Designing a minibinder for ribosomal protein bL21

The starting design is a 74-residue helical minibinder that lays its first two helices against bL21, a protein of the bacterial large ribosomal subunit. All structures and outcomes here are computed predictions, untested by experiment.

Target sequence: MYAIVTTGGKQYKVAKGDIIDVEKLDVQPGDKVKLDVILLNDGKKTVVDADALSKKKVTCEVVDQFKGEKVTVFKFKKRKRYHRTRGHRQNLTRLQVSNMPTTRSAAAKTASTEDAPAE

Starting binder: PNYYPPGMSVAARERMMQRPLRDFLLREIDKAINERASKRAIYRFREILRNYMRQQPPTRDSIEALRRLDRRLQ

Predicted complex (target, then binder):
Amino acid sequence: MYAIVTTGGKQYKVAKGDIIDVEKLDVQPGDKVKLDVILLNDGKKTVVDADALSKKKVTCEVVDQFKGEKVTVFKFKKRKRYHRTRGHRQNLTRLQVSNMPTTRSAAAKTASTEDAPAE
Amino acid sequence: PNYYPPGMSVAARERMMQRPLRDFLLREIDKAINERASKRAIYRFREILRNYMRQQPPTRDSIEALRRLDRRLQ
């Protein structure tokens, strides 16, 4: 079972227990975050319908907030008199996938329930 | 905890995560086309592929997959 989630304008393929490094989120280690699902596969079929996925989330636990390794920022201008580039490190949030959504409703509903869930 | 090989850059790690995503997405697109998925599903795959291609260098395979999806939406 796996899903494609989106956060920070990027997409990630995830399964339960996976560790991913995503664009920084405003969270603390130990927090839980829910990521929007754009594709869900339960091992049999793949769901991509936006209405079917609109309420489904992948739950992750925040593992760490950190900066990645330096990324050299290039411009077309030449370096001056010595080789020194100002590094830029990406702010990243490390997440561990703790819960995957199901492809079915959580429970069978009682007939004629209004907007509120029965049980 | 270190979940990636030491010394690997963030960009290299991102490429390693994105390569399986691309390969999976292309396989699912091929399957959806061959199984004659609905226009709604084809449109969703197109949007997902375009979003992926916006953030990654296009490949011959991803460009061809996009053409296949576009043909199904005509």

On binder helix 1, Leu21 and Phe24 rest against the target's strands around Ile4, while Glu14 pairs with target Lys10. On helix 2, Arg44, Phe45 and Ile48 gather around target Val48, and Arg40 pairs with target Asp49 and Asp51. Each mutant is made from the running best, initially this design, and every change is in the binder.

What does Ile48Met/Tyr52Gln do in helix 2?

Result: The mutant is predicted to bind more tightly and becomes the running best. Met48 keeps isoleucine's contacts with target Ile38 and Val48, adds Leu39 and Gln11, and forms a backbone hydrogen bond with Gln11. The longer, flexible side chain may fill this site better, though its effect cannot be separated from that of Gln52, which only grazes target Gln11, as tyrosine does.

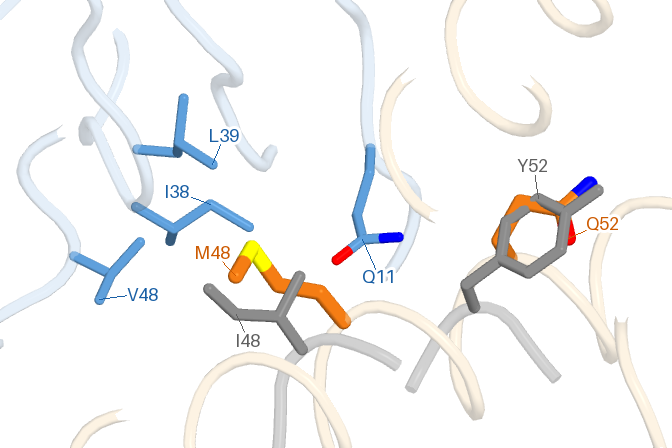
Ile48Met/Tyr52Gln near target Gln11, Ile38, Leu39 and Val48, with old side chains gray, new ones orange and target residues blue. Only one of the repeated predictions is pictured each time, with dashes for its possible hydrogen bonds; the text counts only contacts that most of the models share.

How does Phe24Arg/Gln55Ala fare?

Result: It is predicted to impair binding severely, and the binder cannot be placed reliably. In the running best, Phe24 lies against target Tyr2, Ile4, Lys13 and Leu39, and binder Gln55 against target Lys10. A charged arginine probably suits the ring's largely nonpolar site poorly.

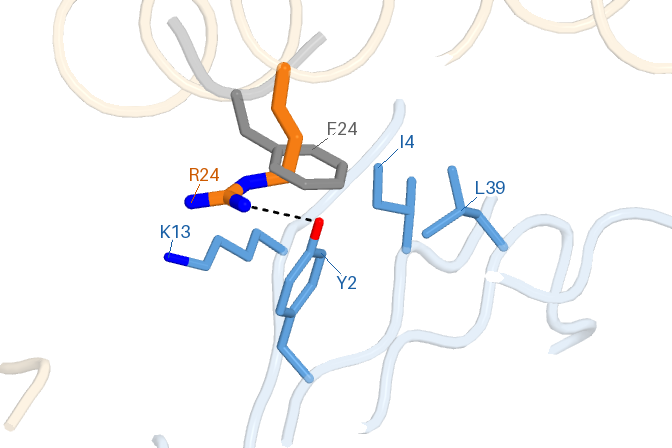
Phe24Arg beside target Tyr2, Ile4, Lys13 and Leu39.

What follows from Arg15Met/Gln18Met/Pro57Val?

Result: This mutant comes out behind in the prediction, with an uncertain placement. Of the replaced residues, only Gln18 has a steady contact, a hydrogen bond to the backbone of target Gln11. Methionine lacks the amide for that bond, a plausible cost.

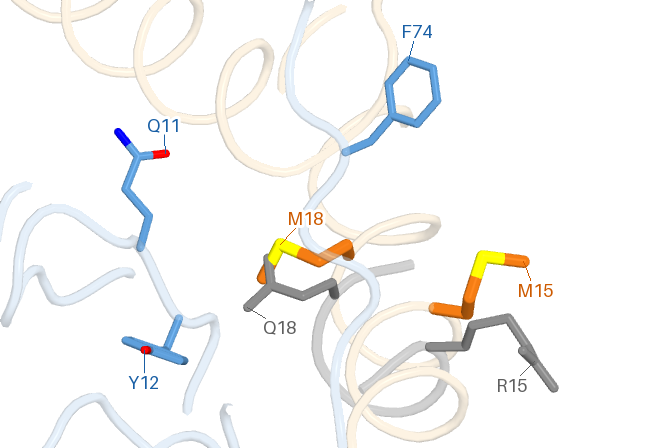
Gln18Met and Arg15Met with target Gln11, Tyr12 and Phe74.

How does Pro1Glu/Arg15Phe/Pro20Tyr compare with the running best?

Result: It is predicted to bind much more tightly, and all three changes are carried forward. The new side chains explain little: Glu1 only brushes target Asp18, while Phe15 and Tyr20 have no steady partner. However, the binder shifts, so that its Val10 meets target Phe66 and its Val10 and Ala11 form backbone hydrogen bonds with target Glu69. The benefit may come from this reseating of helix 1.

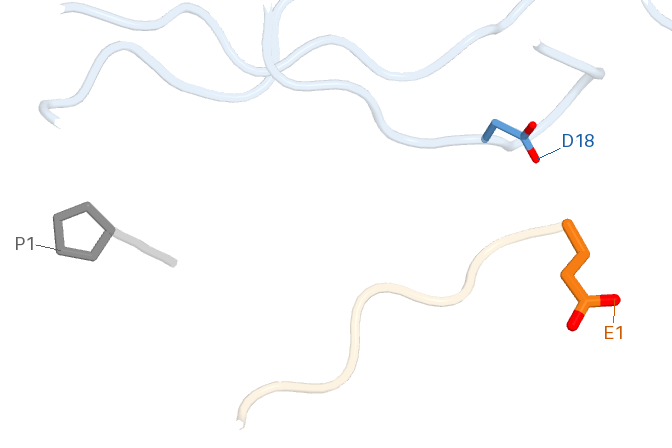
Pro1Glu near target Asp18, with the old binder laid onto the new pose.

What is the effect of Phe45Met/Gln52His?

Result: The calculation strongly disfavors it. Met45 retains phenylalanine's contact with target Val48 and adds Leu39, and binder position 52 stays at the margin. Farther away, binder Val10 and Ala11 lose their backbone bonds to target Glu69, which may outweigh the added packing.

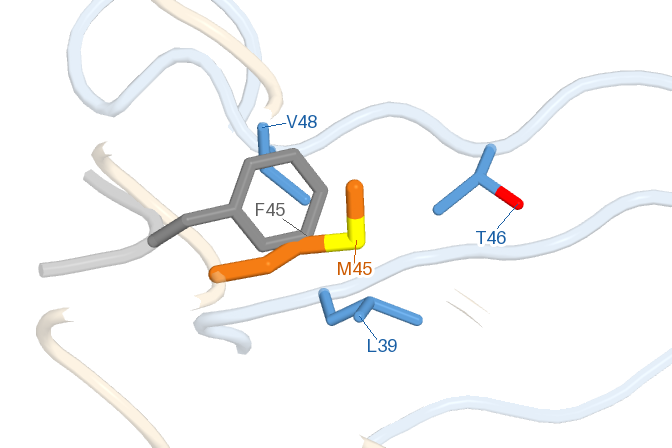
Phe45Met beside target Leu39, Thr46 and Val48.

Does Leu25Val/Arg44Val/Phe45Val help or hurt?

Result: It is predicted to be very harmful, leaving no dependable binding arrangement. Binder Leu25 has little contact to lose, but Arg44 hydrogen bonds to the backbone of target Ile38 and Val48, and binder Phe45 leans on that same Val48. Valine cannot supply arginine's bonds, and its branched shape may also weaken the helices.

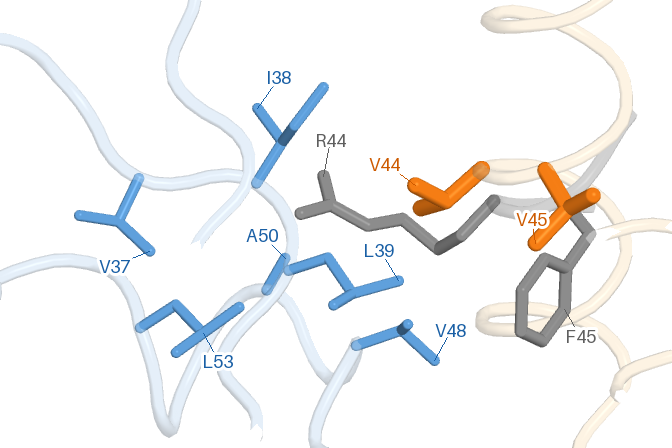
Arg44Val and Phe45Val laid onto the earlier pose, near target Ile38, Leu39, Val48 and Ala50.

What happens with Arg13Pro/Phe24Tyr/Arg40Lys/Phe45Pro?

Result: Predicted binding is much weaker, and the binder's position is unresolved. The changes remove Arg13, which forms a salt bridge with target Asp21, add a hydroxyl to the binder's Phe24 ring and shorten the partner of target Asp49. Prolines may also disrupt both contacting helices, so no single cause stands out.

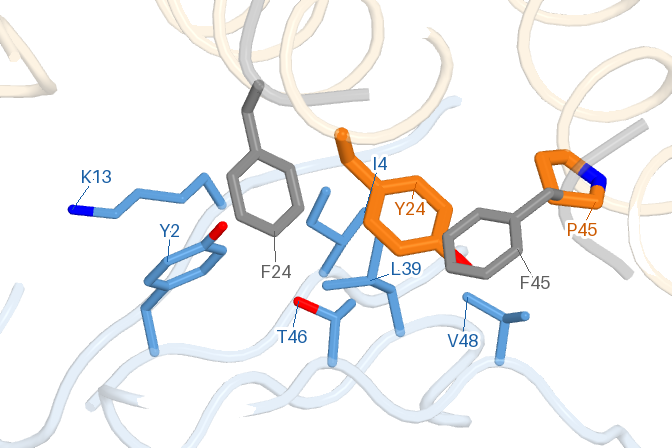
Phe24Tyr and Phe45Pro with target Tyr2, Ile4, Leu39 and Val48.

Where does Asn2Pro/Tyr20Asp/Gln52Trp land?

Result: It falls behind in the prediction. Asn2, in the binder's opening loop, rests against target Ile19, and proline gives up that contact, which may contribute. Binder position 20 has no steady partner either way, and Trp52, despite its size, only skims target Gln11.

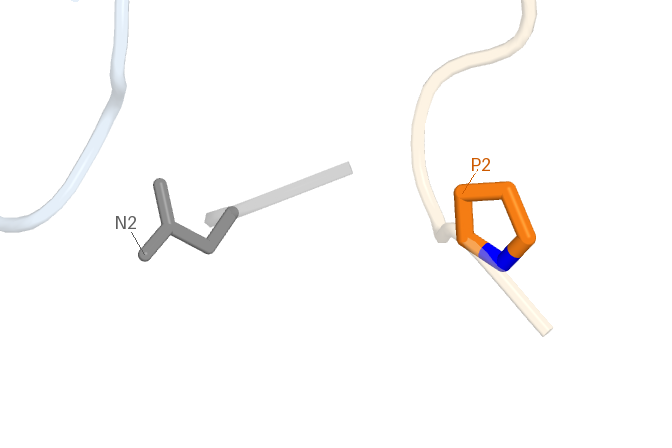
Asn2Pro, with the old binder laid onto the new pose.

How does the binder respond to Tyr20Trp/Arg44Met/Met48Ser?

Result: It is predicted to bind far more weakly and finds no reliable seat. Methionine cannot reproduce Arg44's hydrogen bonds to the target backbone, and serine is probably too small and polar to replace Met48 against target Ile38, Leu39 and Val48.

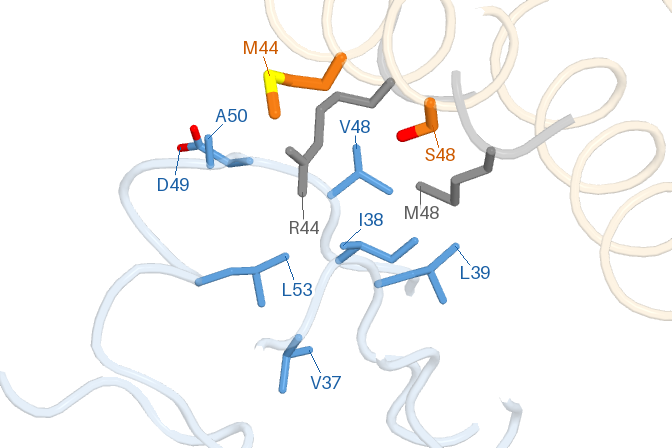
Arg44Met and Met48Ser near target Ile38, Leu39, Val48 and Ala50.

What comes of Asn2Phe/Val10Ser/Arg13Ile?

Result: A large loss of binding is predicted. Ser10 hydrogen bonds to the backbone of target Gly68 but gives up valine's contacts with target Asp21, Phe66 and Glu69. In the binder, Ile13 loses the salt bridge, Phe2 has no steady contact and Ala11 loses its backbone bond. Together these losses suggest a loosened N-terminal end.

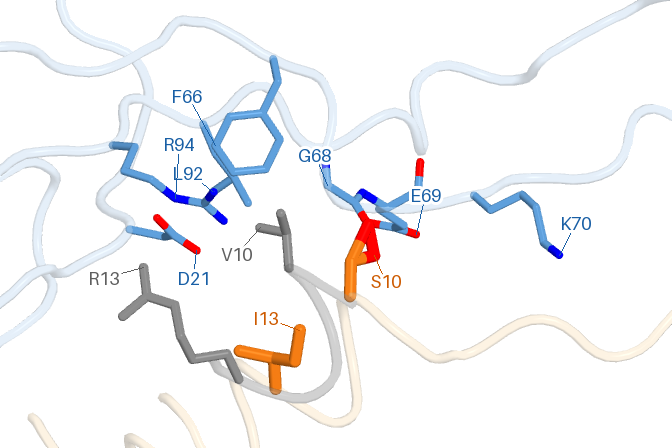
Val10Ser and Arg13Ile with target Asp21, Phe66, Gly68 and Glu69.

What does Glu1Pro/Arg27Glu/Gln56Tyr/Ser62Val do?

Result: The set is predicted to improve binding and gives the new running best. The restored Pro1 lightly touches target Gly17 and Asp18, while the other new residues have no steady target partner. Binder Asn51 gains a hydrogen bond to target Gln11, but the contacts at the changed positions do not explain the outcome.

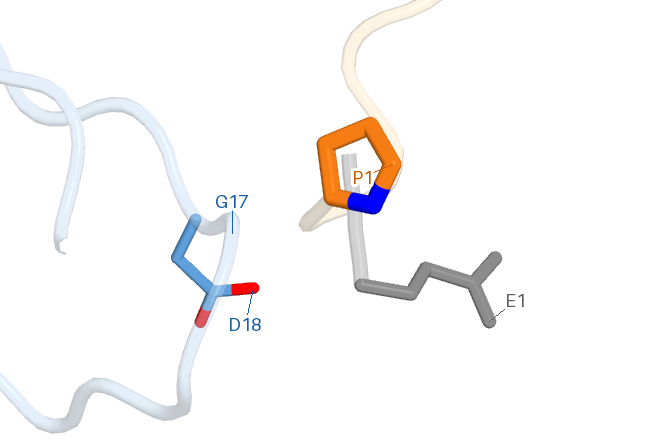
Glu1Pro beside target Gly17 and Asp18.

Does Tyr20Asp/Asn51Tyr/Gln52His help or hurt?

Result: The calculation favors this mutant, and it is carried forward. Tyr51 trades asparagine's hydrogen bonds to target Gly9 and Gln11 for packing along Gly9, Lys10 and Gln11. Binder position 20 loses a contact with target Lys13, and binder His52 remains peripheral. Asp20 and His52 each also occur in a disfavored mutant above, so the broad ring of Tyr51 is a plausible contributor, although no mutant isolates it.

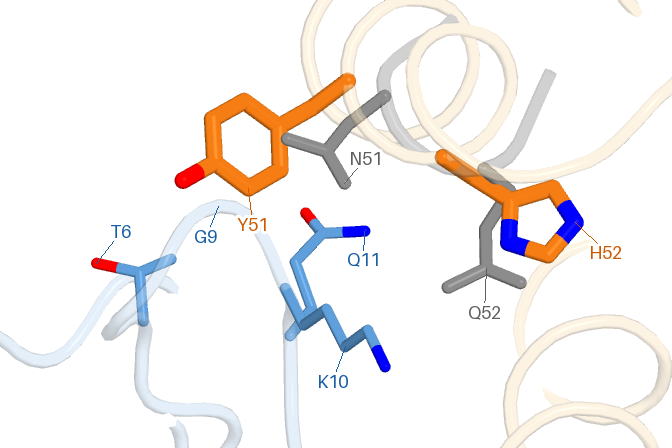
Asn51Tyr and Gln52His near target Thr6, Gly9, Lys10 and Gln11.

How does Pro1Gly/Arg40Lys/His52Thr/Arg68Glu fare?

Result: It is predicted to bind more weakly. Lys40 preserves the salt bridges with target Asp49 and Asp51, and the other changed positions have little or no target contact before or after. The contacts offer no clear reason.

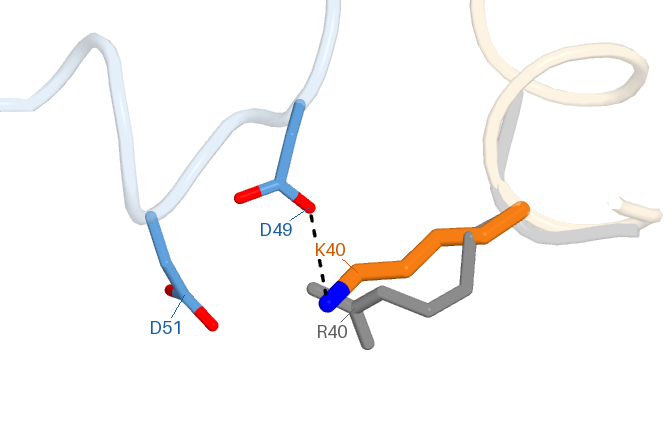
Arg40Lys with target Asp49 and Asp51.

What is the effect of Tyr51Val/Tyr56Ala?

Result: The pair comes out far behind in the prediction. Val51 still reaches target Gln11 but no longer covers Gly9 or Lys10, and binder Ala56 loses tyrosine's faint touch on that lysine. This fits a preference for broad side chains over this part of the target.

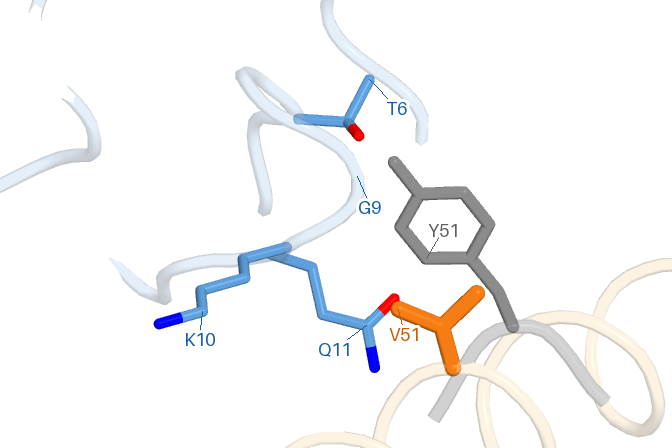
Tyr51Val beside target Thr6, Gly9, Lys10 and Gln11.

Where does Val10Ala/Asp23Glu/Lys31Arg/Phe45Leu land?

Result: These changes are predicted to be harmful. Ala10 keeps the backbone bond to target Glu69 but loses valine's packing against target Asp21 and Glu69. Binder Leu45 hardly reaches target Val48, which also loses contact with binder Met48. Since the changes at 23 and 31 involve little contact, thinner packing is the likelier cause.

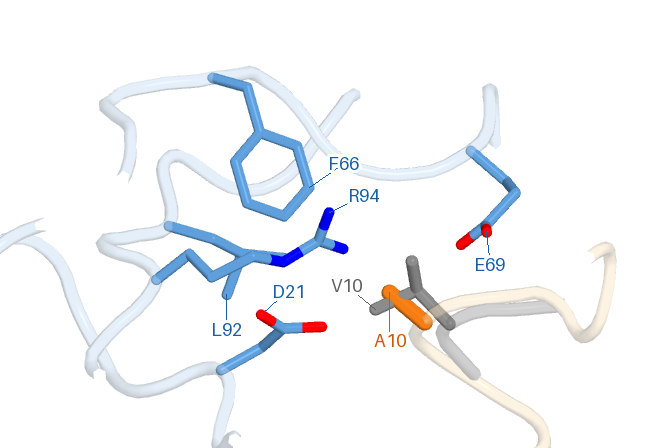
Val10Ala near target Asp21, Phe66 and Glu69.

What happens with Met17Ile/Leu25Asp?

Result: The mutant is heavily disfavored by the calculation, which cannot settle on a placement. Met17 lies against target Ile20, and a shorter, branched isoleucine may not fit the same way. Binder Leu25 only brushes target Ile4 and Gln11, but aspartate would bring a charge near nonpolar surface.

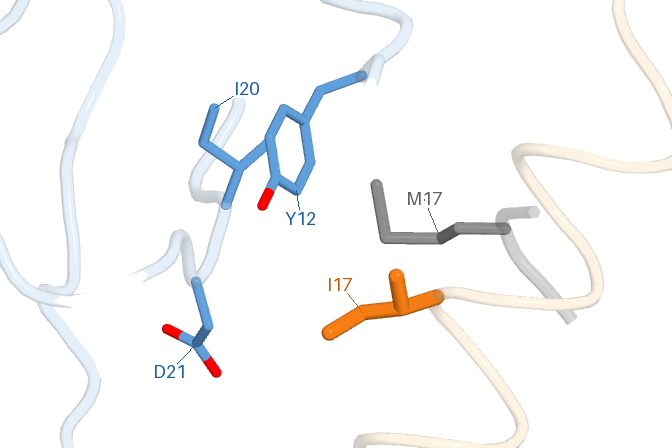
Met17Ile with target Tyr12, Ile20 and Asp21.

How does Ser9Thr/Arg13Glu/Phe24Tyr/Ala41Lys compare with the running best?

Result: It is predicted to impair binding greatly, and its position on the target is uncertain. Arg13 bonds to the backbone of target Ile19 and pairs with Asp21, which glutamate would probably repel. The hydroxyl of binder Tyr24, or the added bulk of Thr9 and Lys41 near target Glu69 and Val48 respectively, may add to the cost.

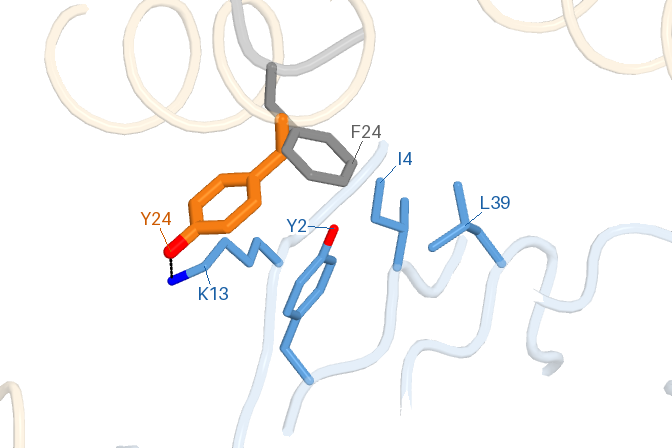
Phe24Tyr beside target Tyr2, Ile4, Lys13 and Leu39.

The overall best is the design reached with Tyr20Asp/Asn51Tyr/Gln52His. It differs from the start by Arg15Phe/Pro20Asp/Arg27Glu/Ile48Met/Asn51Tyr/Tyr52His/Gln56Tyr/Ser62Val and is predicted to bind much more tightly, with a confidently modelled interface.

Final binder: PNYYPPGMSVAAREFMMQRDLRDFLLEEIDKAINERASKRAIYRFREMLRYHMRQYPPTRDVIEALRRLDRRLQ

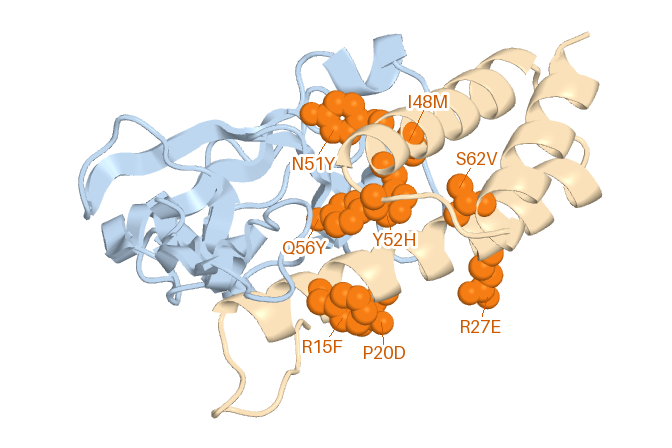
The final complex, with the target pale blue, the binder pale orange and side chains that differ from the start as orange spheres.

Against this target, the predictions favor nonpolar packing from both contacting helices. Binder Leu21 and Phe24 cover the patch around target Ile4, and binder Met17 meets target Ile20. Binder Phe45 and the flexible Met48 cover the area around target Val48, and a broad ring at binder position 51 lies along target Gly9 to Gln11.

The favored designs also hold polar anchors around that packing. Binder Arg13 pairs with target Asp21, binder Glu14 with target Lys10, and binder Arg40 with target Asp49 and Asp51. The binder's Gln18 and Arg44 bond to the target backbone, while its Val10 and Ala11 seat the start of helix 1 on target Glu69.

Because the changes come in groups, lessons about single positions remain inferences. With that limit, the predictions argue against prolines at binder positions 13 and 45, smaller side chains at 10, 48 and 51, an acidic residue at 25, and replacing Arg13, Phe24, Arg44 or Phe45.